# Fitting a nanobody to shuttle craft

The surface this nanobody covers runs across strands, loops and helical segments of its target, mixing acidic and polar side chains with hydrophobic ones. The target is the protein shuttle craft from Orchesella cincta, possibly a single domain of it. All structures and binding outcomes here come from computation, not measurement.

Target sequence: MKPEDYKCKAKCEKLCSLGHPCGAEHACHEPCPDCQTQVVKSLPCHPNHKATLACHDDGINYKCMEITEKELECGHKSEQECHADPKEIVCNELTLKKYPDCGHERYILCFLQTIMVCQKEACRREARRIRKTDE

Starting nanobody: QVQLVESGGGLVQAGGSLRLSCAASGFTSPIDTSHWYRQAPGKEREWVAAIEWETGEPHYADSVKGRFTISRDNAKNTVYLQMNSLKPEDTAVYYCNVVVRYSRGSYRNYWGQGTQVTVSA

Modelled complex:
């Protein structure tokens, strides 16, 4: 290798595809490293969700922290961080529960729909009696 | 920024006890409910317990009823899970969930990073 090849390790003035200077010190015949210029980019999850990323970073693995409305498995909606899995979101919507065996009605949090028994004393006593006989 | 800090996990022999804590901070509105979930390797995350913050009323999955106790400290914005009579099938990463209510129709879920609980036979 000739001495002149080593002198070509000056600051690179080539530009990336979006016009950012390389700025790295490397041999003139070597390809430029990935562009590390920090830019505000749209994220893949939504065009209005933006983050500051390295120019070369496509943002596919970025955890988007924007607040979005998500539809839950129960059919209700909740405001959540965009990256959140809707199946892991607890529904705290207040919903009417009608107890079919006794006819009582109560507003309860949606996640309680399948676990909360009627709180009227007669209904609580009957539910305890039924559970014991089924054991 | 909302932060949940879980602690208290570890390795314990079957029949033993652990107490999990989850301290919540960085929100401007009251906690509505708090939950513990768990996820064992290769399984879906499952609900374990919940507490309604205003009343302190607890709720439990059938698999932990009588063995686990959920509680909270309003002054510290901290939820606890006392786990007694632990079994190998309780082995999982335990996640704290806090639901903060901003208005009647507006609430948000926040999740901790999880704490490992391992119960040896």
């Amino acid at each position: 290798m000739k001495p002149e090849d080593y002198k070509c390790k000056a600051k690179c003035e080539k530009l990336c595809s979006l016009g950012h200077p390389c700025g790295a010190e490397h041999a003139c015949h070597e390809p430029c490293p990935d562009c590390q210029t920090q830019v505000v980019k749209s994220l893949p999850c939504h065009p209005n969700h933006k983050a500051t990323l390295a120019c070369h970073d496509d943002g596919i693995n970025y955890k988007c922290m924007e607040i979005t409305e998500k539809e839950l498995e129960c059919g209700h909606k909740s405001e959540q961080e965009c990256h959140a899995d809707p199946k892991e979101i607890v529904c705290n919507e207040l919903t009417l529960k009608k107890y079919p065996d006794c006819g009582h009605e109560r507003y309860i949090l949606c996640f309680l729909q399948t676990i909360m028994v009627c709180q009227k004393e007669a209904c609580r006593r009957e539910a305890r009696r039924i559970r014991k006989t089924d054991e | 920024q909302v932060q949940l800090v879980e602690s208290g996990g570890g390795l314990v022999q079957a029949g033993g006890s652990l107490r999990l804590s989850c301290a919540a901070s960085g929100f401007t509105s009251p906690i509505d409910t708090s939950h513990w979930y768990r996820q064992a390797p290769g399984k879906e995350r499952e609900w374990v317990a919940a507490i309604e913050w205003e009343t302190g009323e607890p709720h439990y999955a059938d698999s932990v009823k009588g063995r686990f106790t959920i509680s909270r400290d309003n002054a510290k914005n901290t939820v606890y899970l006392q786990m007694n009579s632990l079994k190998p099938e309780d082995t999982a990463v335990y996640y704290c969930n806090v639901v903060v209510r901003y208005s009647r129709g507006s609430y948000r879920n926040y999740w901790g990073q999880g704490t490992q609980v391992t119960v040896s036979a």

Numbering runs sequentially along each chain rather than following an antibody scheme. At the start, the binder's CDR3 lies along target S78, E79 and I89 to N92, while CDR1 meets N92, V90 and F111. CDR2 and the framework reach the helical residues F111, L112 and I115, and the framework also holds E88. Each variant changes the binder and is compared with the best design so far.

## 1. N97Y/Y107K

In CDR3, N97 grazes target V90, while Y107 rests against S78, C91 and N92 and hydrogen-bonds to the N92 backbone. Is N97Y/Y107K a predicted improvement or a regression?

Result: A large regression, with no reliable placement of the binder. Tyrosine may crowd V90, or lysine may replace the ring poorly; the pair cannot separate these explanations.

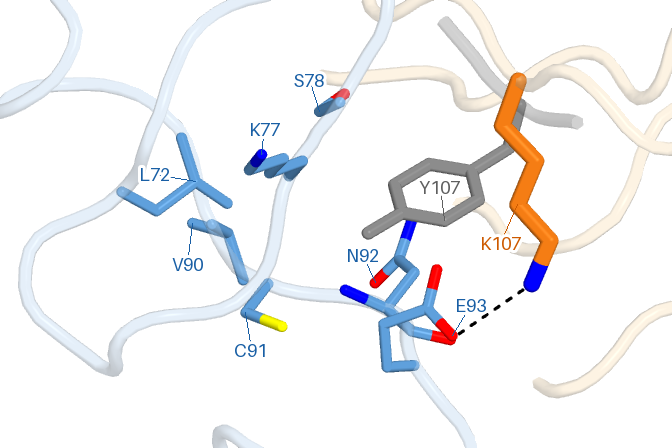
Y107K near target S78, C91 and N92; close-ups show the old side chain in gray, the new in orange and target residues in blue. Only one of the repeated predictions is pictured each time, with dashes for its possible hydrogen bonds; some don't hold up in repeat predictions, and the text doesn't count them.

## 2. T33S/V99I

T33 in CDR1 hydrogen-bonds to target N92 and touches F111; V99 in CDR3 lies against V90 and N92. Would T33S/V99I be a step backward in the model?

Result: Yes, predicted binding worsens. Serine keeps the hydrogen bond but loses F111, isoleucine keeps valine's partners, and binder E57 gains a salt bridge to target R106. Threonine's methyl may be missed, though isoleucine's extra bulk could also matter.

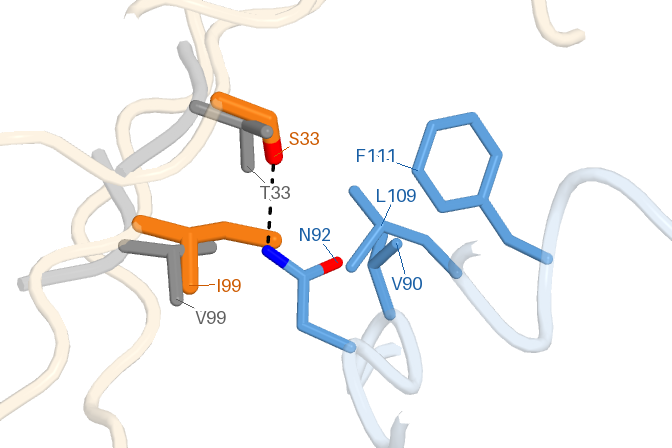
T33S/V99I with target V90, N92, L109 and F111.

## 3. H35E

H35 in CDR1 sits against target V90 and F111. Which is predicted to bind more strongly, H35E or the best design so far?

Result: The existing design, by far. The variant finds no convincing pose, probably because a carboxylate is costly to bury against hydrophobic side chains.

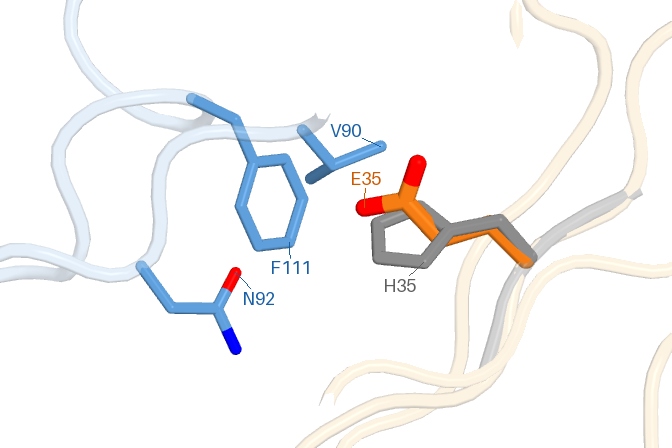
H35E, laid onto the earlier pose, with target V90, N92 and F111.

## 4. Y102R/N109Y

In CDR3, Y102 has no lasting target contact; N109 touches I89 and V90 and hydrogen-bonds to the V90 backbone. Is Y102R/N109Y expected to strengthen binding?

Result: Yes, and both changes are carried forward. R102 forms a salt bridge with target E79. Y109 fits against S78, Q80, I89 and N92, hydrogen-bonds to the N92 backbone, and pairs its own backbone with that of E79.

The pose shifts: binder H35 now hydrogen-bonds to N92, and Y37 touches I89 and bonds to the V90 backbone. H35 leaves V90, W47 leaves I115 and A50 loosens from F111. Charge pairing and broader aromatic packing are both plausible contributors.

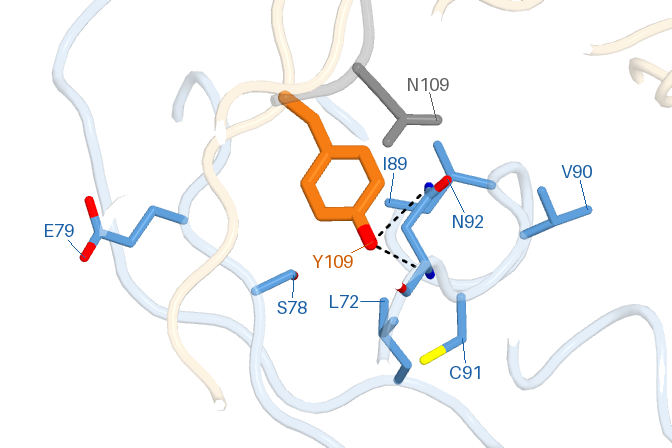
N109Y among target S78, E79, I89 and N92.

## 5. R101L

In the shifted pose, R101 in CDR3 no longer holds the target steadily. Does the model have R101L gripping more firmly than the best design so far?

Result: Yes, more firmly, and L101 is kept. Leucine makes no regular contact either. Binder S106 settles against target E79, while R45 loses its salt bridge to E88. These contacts do not explain the gain.

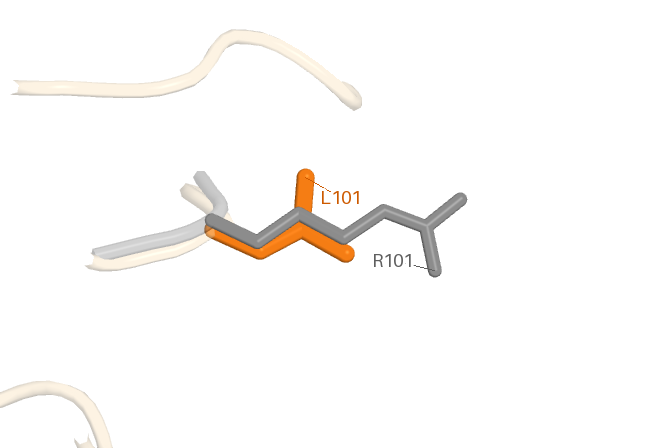
R101L, with no target residue close enough to draw.

## 6. E54P

E54 in CDR2 makes no persistent target contact. For predicted binding, is E54P an improvement or a regression?

Result: Neither; it performs on par and is set aside. Proline also stays clear of the target, and the loop appears to tolerate its rigidity.

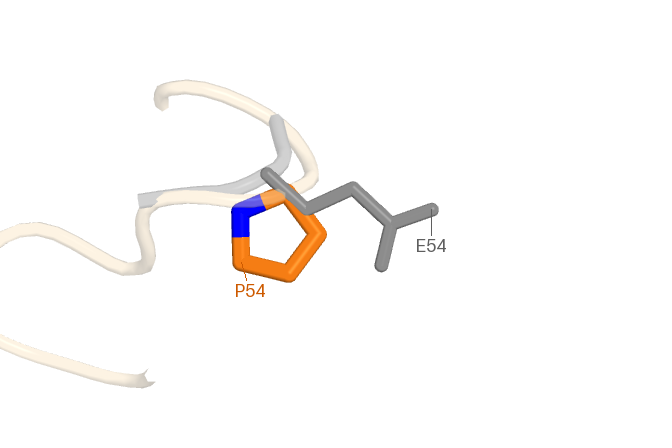
E54P, with no target residue within drawing range.

## 7. T33R/H59S

T33 now both touches and hydrogen-bonds to target N92, and H59 in CDR2 leans on L112 and M116. Would T33R/H59S set predicted binding back?

Result: Yes, severely, and no dependable pose emerges. Arginine may be too long for the space beside N92, and serine too short to cover L112. Either could be responsible.

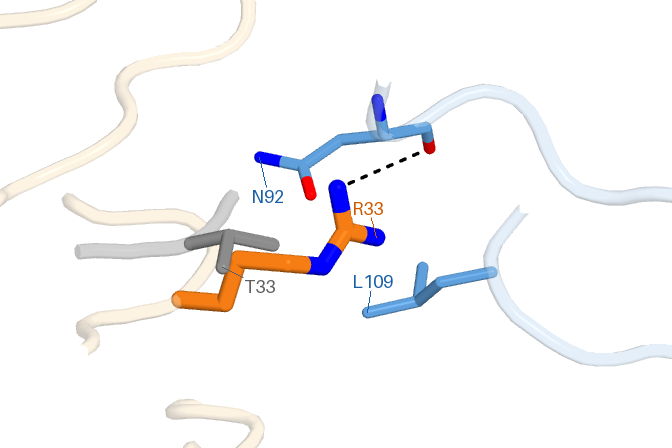
T33R beside target N92 and L109.

## 8. T33V

This change keeps the branched shape of T33 but removes the hydroxyl that bonds to target N92. How does T33V rank against the best design so far?

Result: The existing design is predicted to bind more strongly. Valine turns to target L109 and the pose moves. Binder Y109 gains a hydrogen bond to N92, but D32 loses its own, and S106 leaves E79. The hydroxyl probably helps seat CDR1 beside the polar N92.

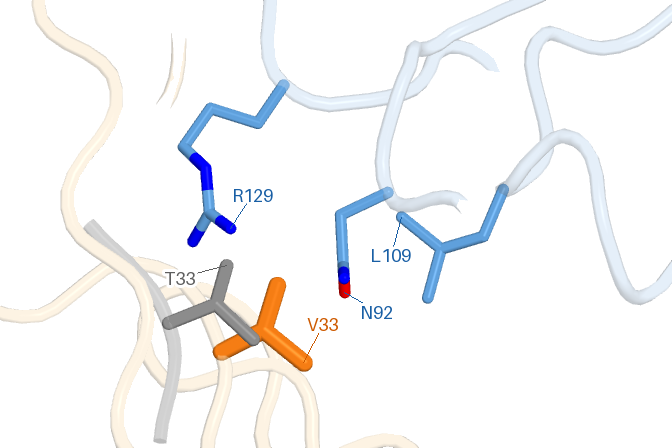
T33V with target N92, L109 and R129.

## 9. R108L

R108 in CDR3 lies against target I67 and E79 and forms a salt bridge with E79. Is R108L likely to strengthen modelled binding?

Result: No, it weakens it. Leucine still touches both residues, and binder R102 also presses against E79, but position 108 loses its salt bridge. Hydrophobic contact alone seems a poor substitute beside this acid.

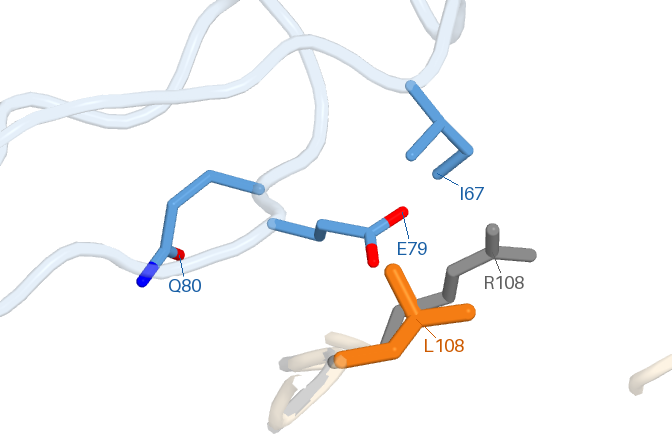
R108L with target I67, E79 and Q80.

## 10. Y107I

Y107 now rests on target N92 and E93, with a backbone-to-backbone hydrogen bond to E79. Is Y107I predicted to hold the target more firmly?

Result: No, far less firmly, and the binder cannot be placed with confidence. Isoleucine branches right beside the backbone, which may disturb the pairing with E79 or the fit against N92.

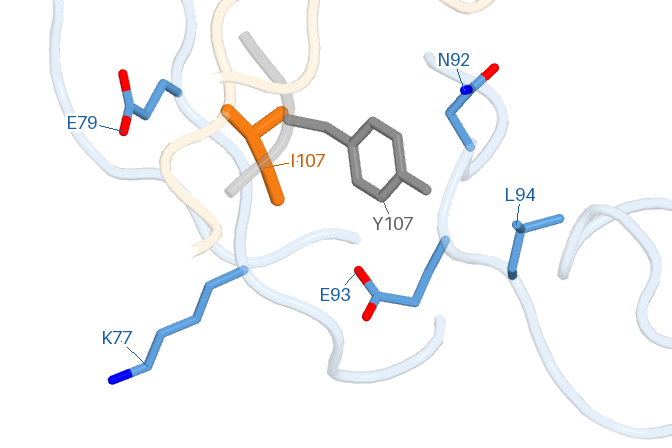
Y107I, laid onto the earlier pose, near target E79, N92 and E93.

## 11. D32E/T33V

D32 and T33, neighbors in CDR1, each hydrogen-bond to target N92. Is D32E/T33V a computed improvement or a regression?

Result: A large regression. E32 finds no stable partner and V33 turns to L109, although binder Y109 again gains a bond to N92. The drop exceeds that of T33V alone, suggesting that the longer acid adds a cost when threonine is absent.

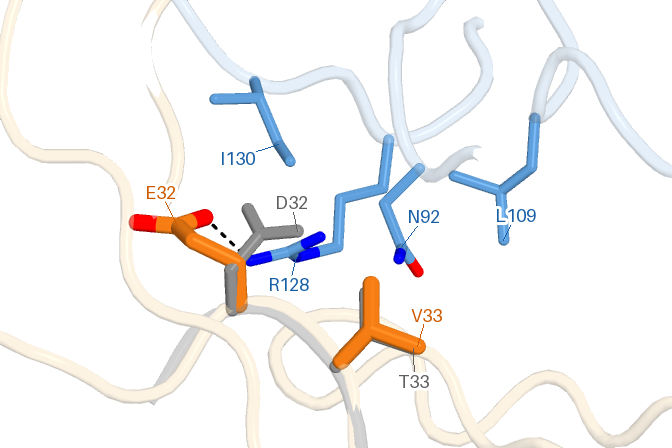
D32E/T33V near target N92 and L109, with the old binder laid onto the new pose.

## 12. S106G

S106 in CDR3 touches target E79 and hydrogen-bonds to it. Would S106G be a step backward for predicted binding?

Result: No, more like standing still, and serine stays. Glycine gives up the contact at no evident cost, so this hydrogen bond probably contributes little.

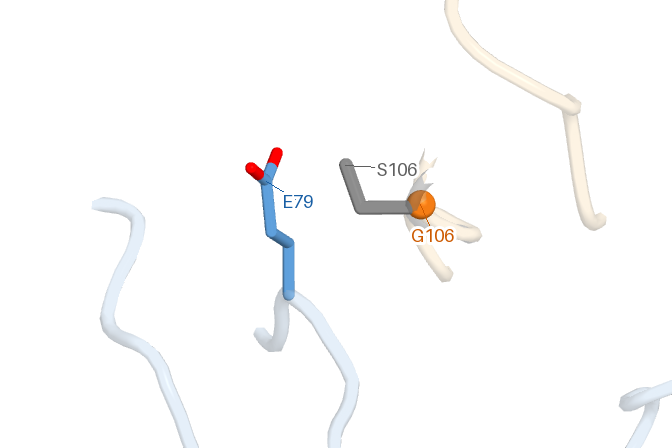
S106G beside target E79.

## 13. D32E/Y107L

D32 bonds to target N92; Y107 covers N92 and E93 and pairs with the E79 backbone. Which does the model favor, D32E/Y107L or the best design so far?

Result: Neither; they look equivalent, and the variant is not adopted. L107 preserves tyrosine's contacts, E32 only brushes target R129, and binder T33 moves its packing from N92 to L109. Leucine, branching farther from the backbone, appears to fit where isoleucine does not.

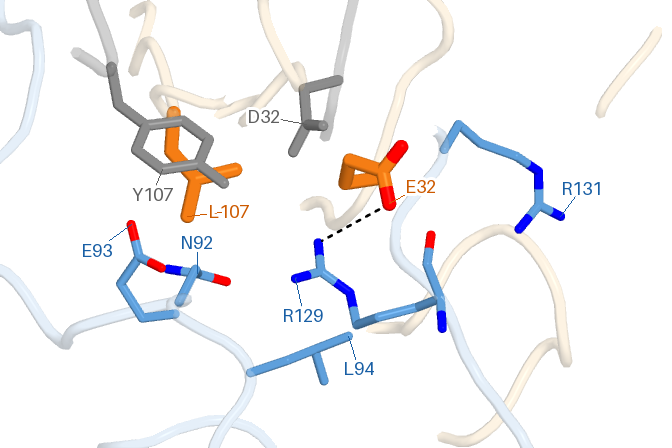
D32E/Y107L with target N92, E93 and R129.

## 14. H59F/S106Y

H59 contacts target L112 and M116, and S106 contacts E79. Is H59F/S106Y expected to strengthen binding?

Result: No, it weakens it greatly, leaving no credible pose. Since glycine is tolerated at 106, tyrosine's bulk is a likelier problem than the loss of serine. Phenylalanine at 59 may also fit badly.

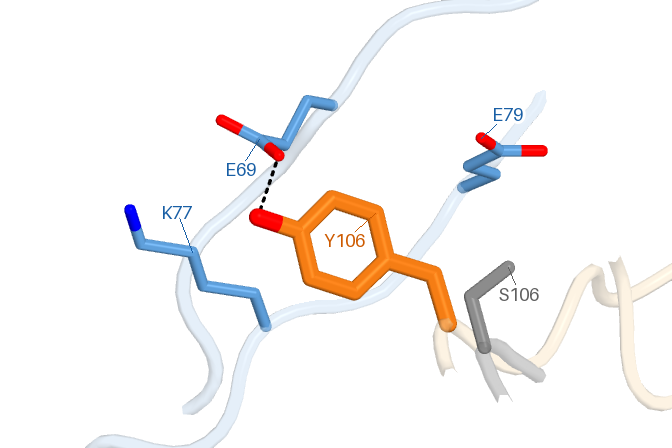
S106Y near target E69, K77 and E79.

## 15. E54P/Y107L

E54 stands clear of the target, while Y107 meets N92, E93 and the E79 backbone. Does E54P/Y107L leave the target more firmly bound in the model?

Result: Yes, more firmly, and both changes are carried forward. P54 remains out of contact and L107 keeps tyrosine's interactions. Binder H35 gains packing with N92 and Y37 with V90, and R45 regains its salt bridge to E88. D32 loses its bond to N92, and R102 its salt bridge to E79.

E54P alone is neutral, which points toward leucine, but Y107L is never tested alone and the changes may act together.

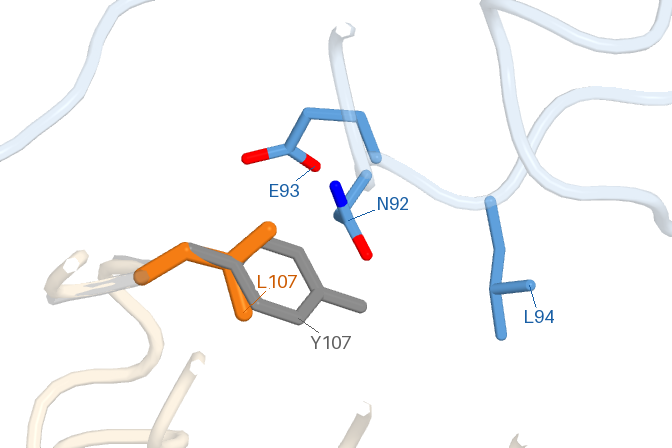
Y107L with target N92, E93 and L94.

## 16. A50W/V99S

A50 in CDR2 only skims target F111, and V99 lies against N92. Is A50W/V99S a predicted improvement or a regression?

Result: A large regression, without a trustworthy pose. Tryptophan may overfill the gap beside F111, while serine may remove useful support under N92. Neither change is isolated.

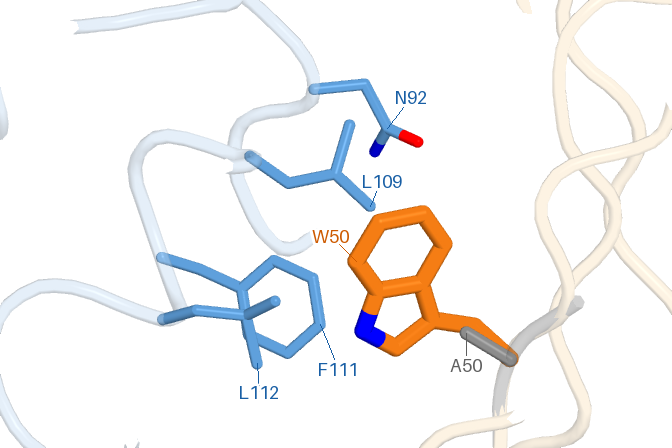
A50W, laid onto the earlier pose, near target L109, F111 and L112.

## 17. T33S/S106D

T33 now touches target N92 without a hydrogen bond, and S106 still bonds to E79. Would T33S/S106D be a step backward in the model?

Result: Yes, predicted binding worsens sharply and the pose becomes uncertain. Aspartate puts a negative charge beside E79, where repulsion is likely, and losing threonine's methyl may add to the damage.

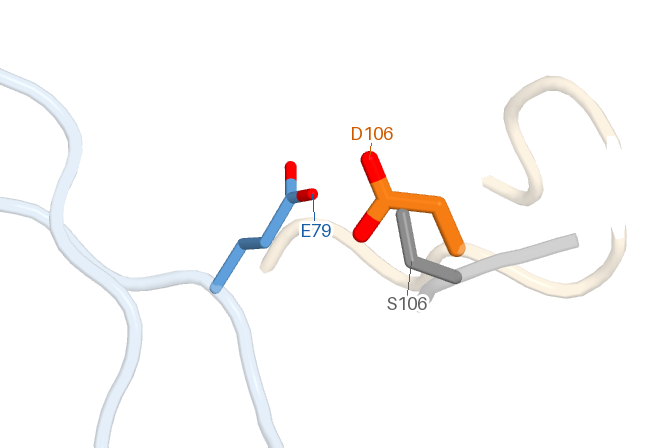
S106D, laid onto the earlier pose, beside target E79.

## 18. R102E

R102 now makes only glancing contact with target E79. Which is predicted to bind more strongly, R102E or the best design so far?

Result: The existing design. E102 has no consistent contact, and the framework loosens: Y37 leaves V90, W111 leaves E88, and R45 loses its salt bridge to E88. Reversing the charge near E79 may push the binder off its seat.

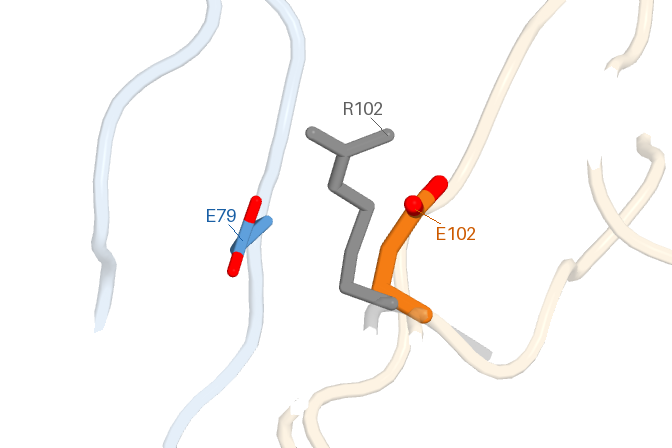
R102E near target E79.

## What this target wants

The best design overall is variant 15, carrying E54P/R101L/Y102R/Y107L/N109Y. Its predicted binding is far better than that of the start, with moderate confidence in the modelled interface.

Final sequence: QVQLVESGGGLVQAGGSLRLSCAASGFTSPIDTSHWYRQAPGKEREWVAAIEWPTGEPHYADSVKGRFTISRDNAKNTVYLQMNSLKPEDTAVYYCNVVVLRSRGSLRYYWGQGTQVTVSA

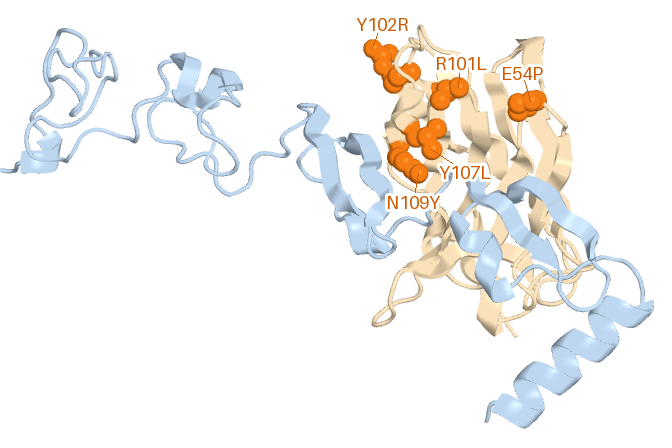
The final complex, with the target in pale blue, the binder in pale orange and side chains that differ from the start as orange spheres.

The predictions favor a CDR3 that pairs with the backbone of target E79 through positions 107 and 109. They favor tyrosine at 109, spanning S78, Q80, I89 and N92, and leucine at 107, where tyrosine also serves but isoleucine does not. Near the E79 side chain, they prefer arginine at 108, arginine over glutamate at 102, and a small neutral residue at 106.

Around target N92, the favored residues are threonine at 33, histidine at 35 and valine at 99. Binder Y37 and W47 cover the hydrophobic I89, V90 and F111, R45 and W111 hold E88, and H59 rests on L112. Leucine at 101 is favored for reasons the contacts leave open.

The predictions argue against acids near target E79 or against V90 and F111, and against replacing binder T33. Large rings at 50, 59, 97 and 106 also fare poorly, though each is seen only alongside another change.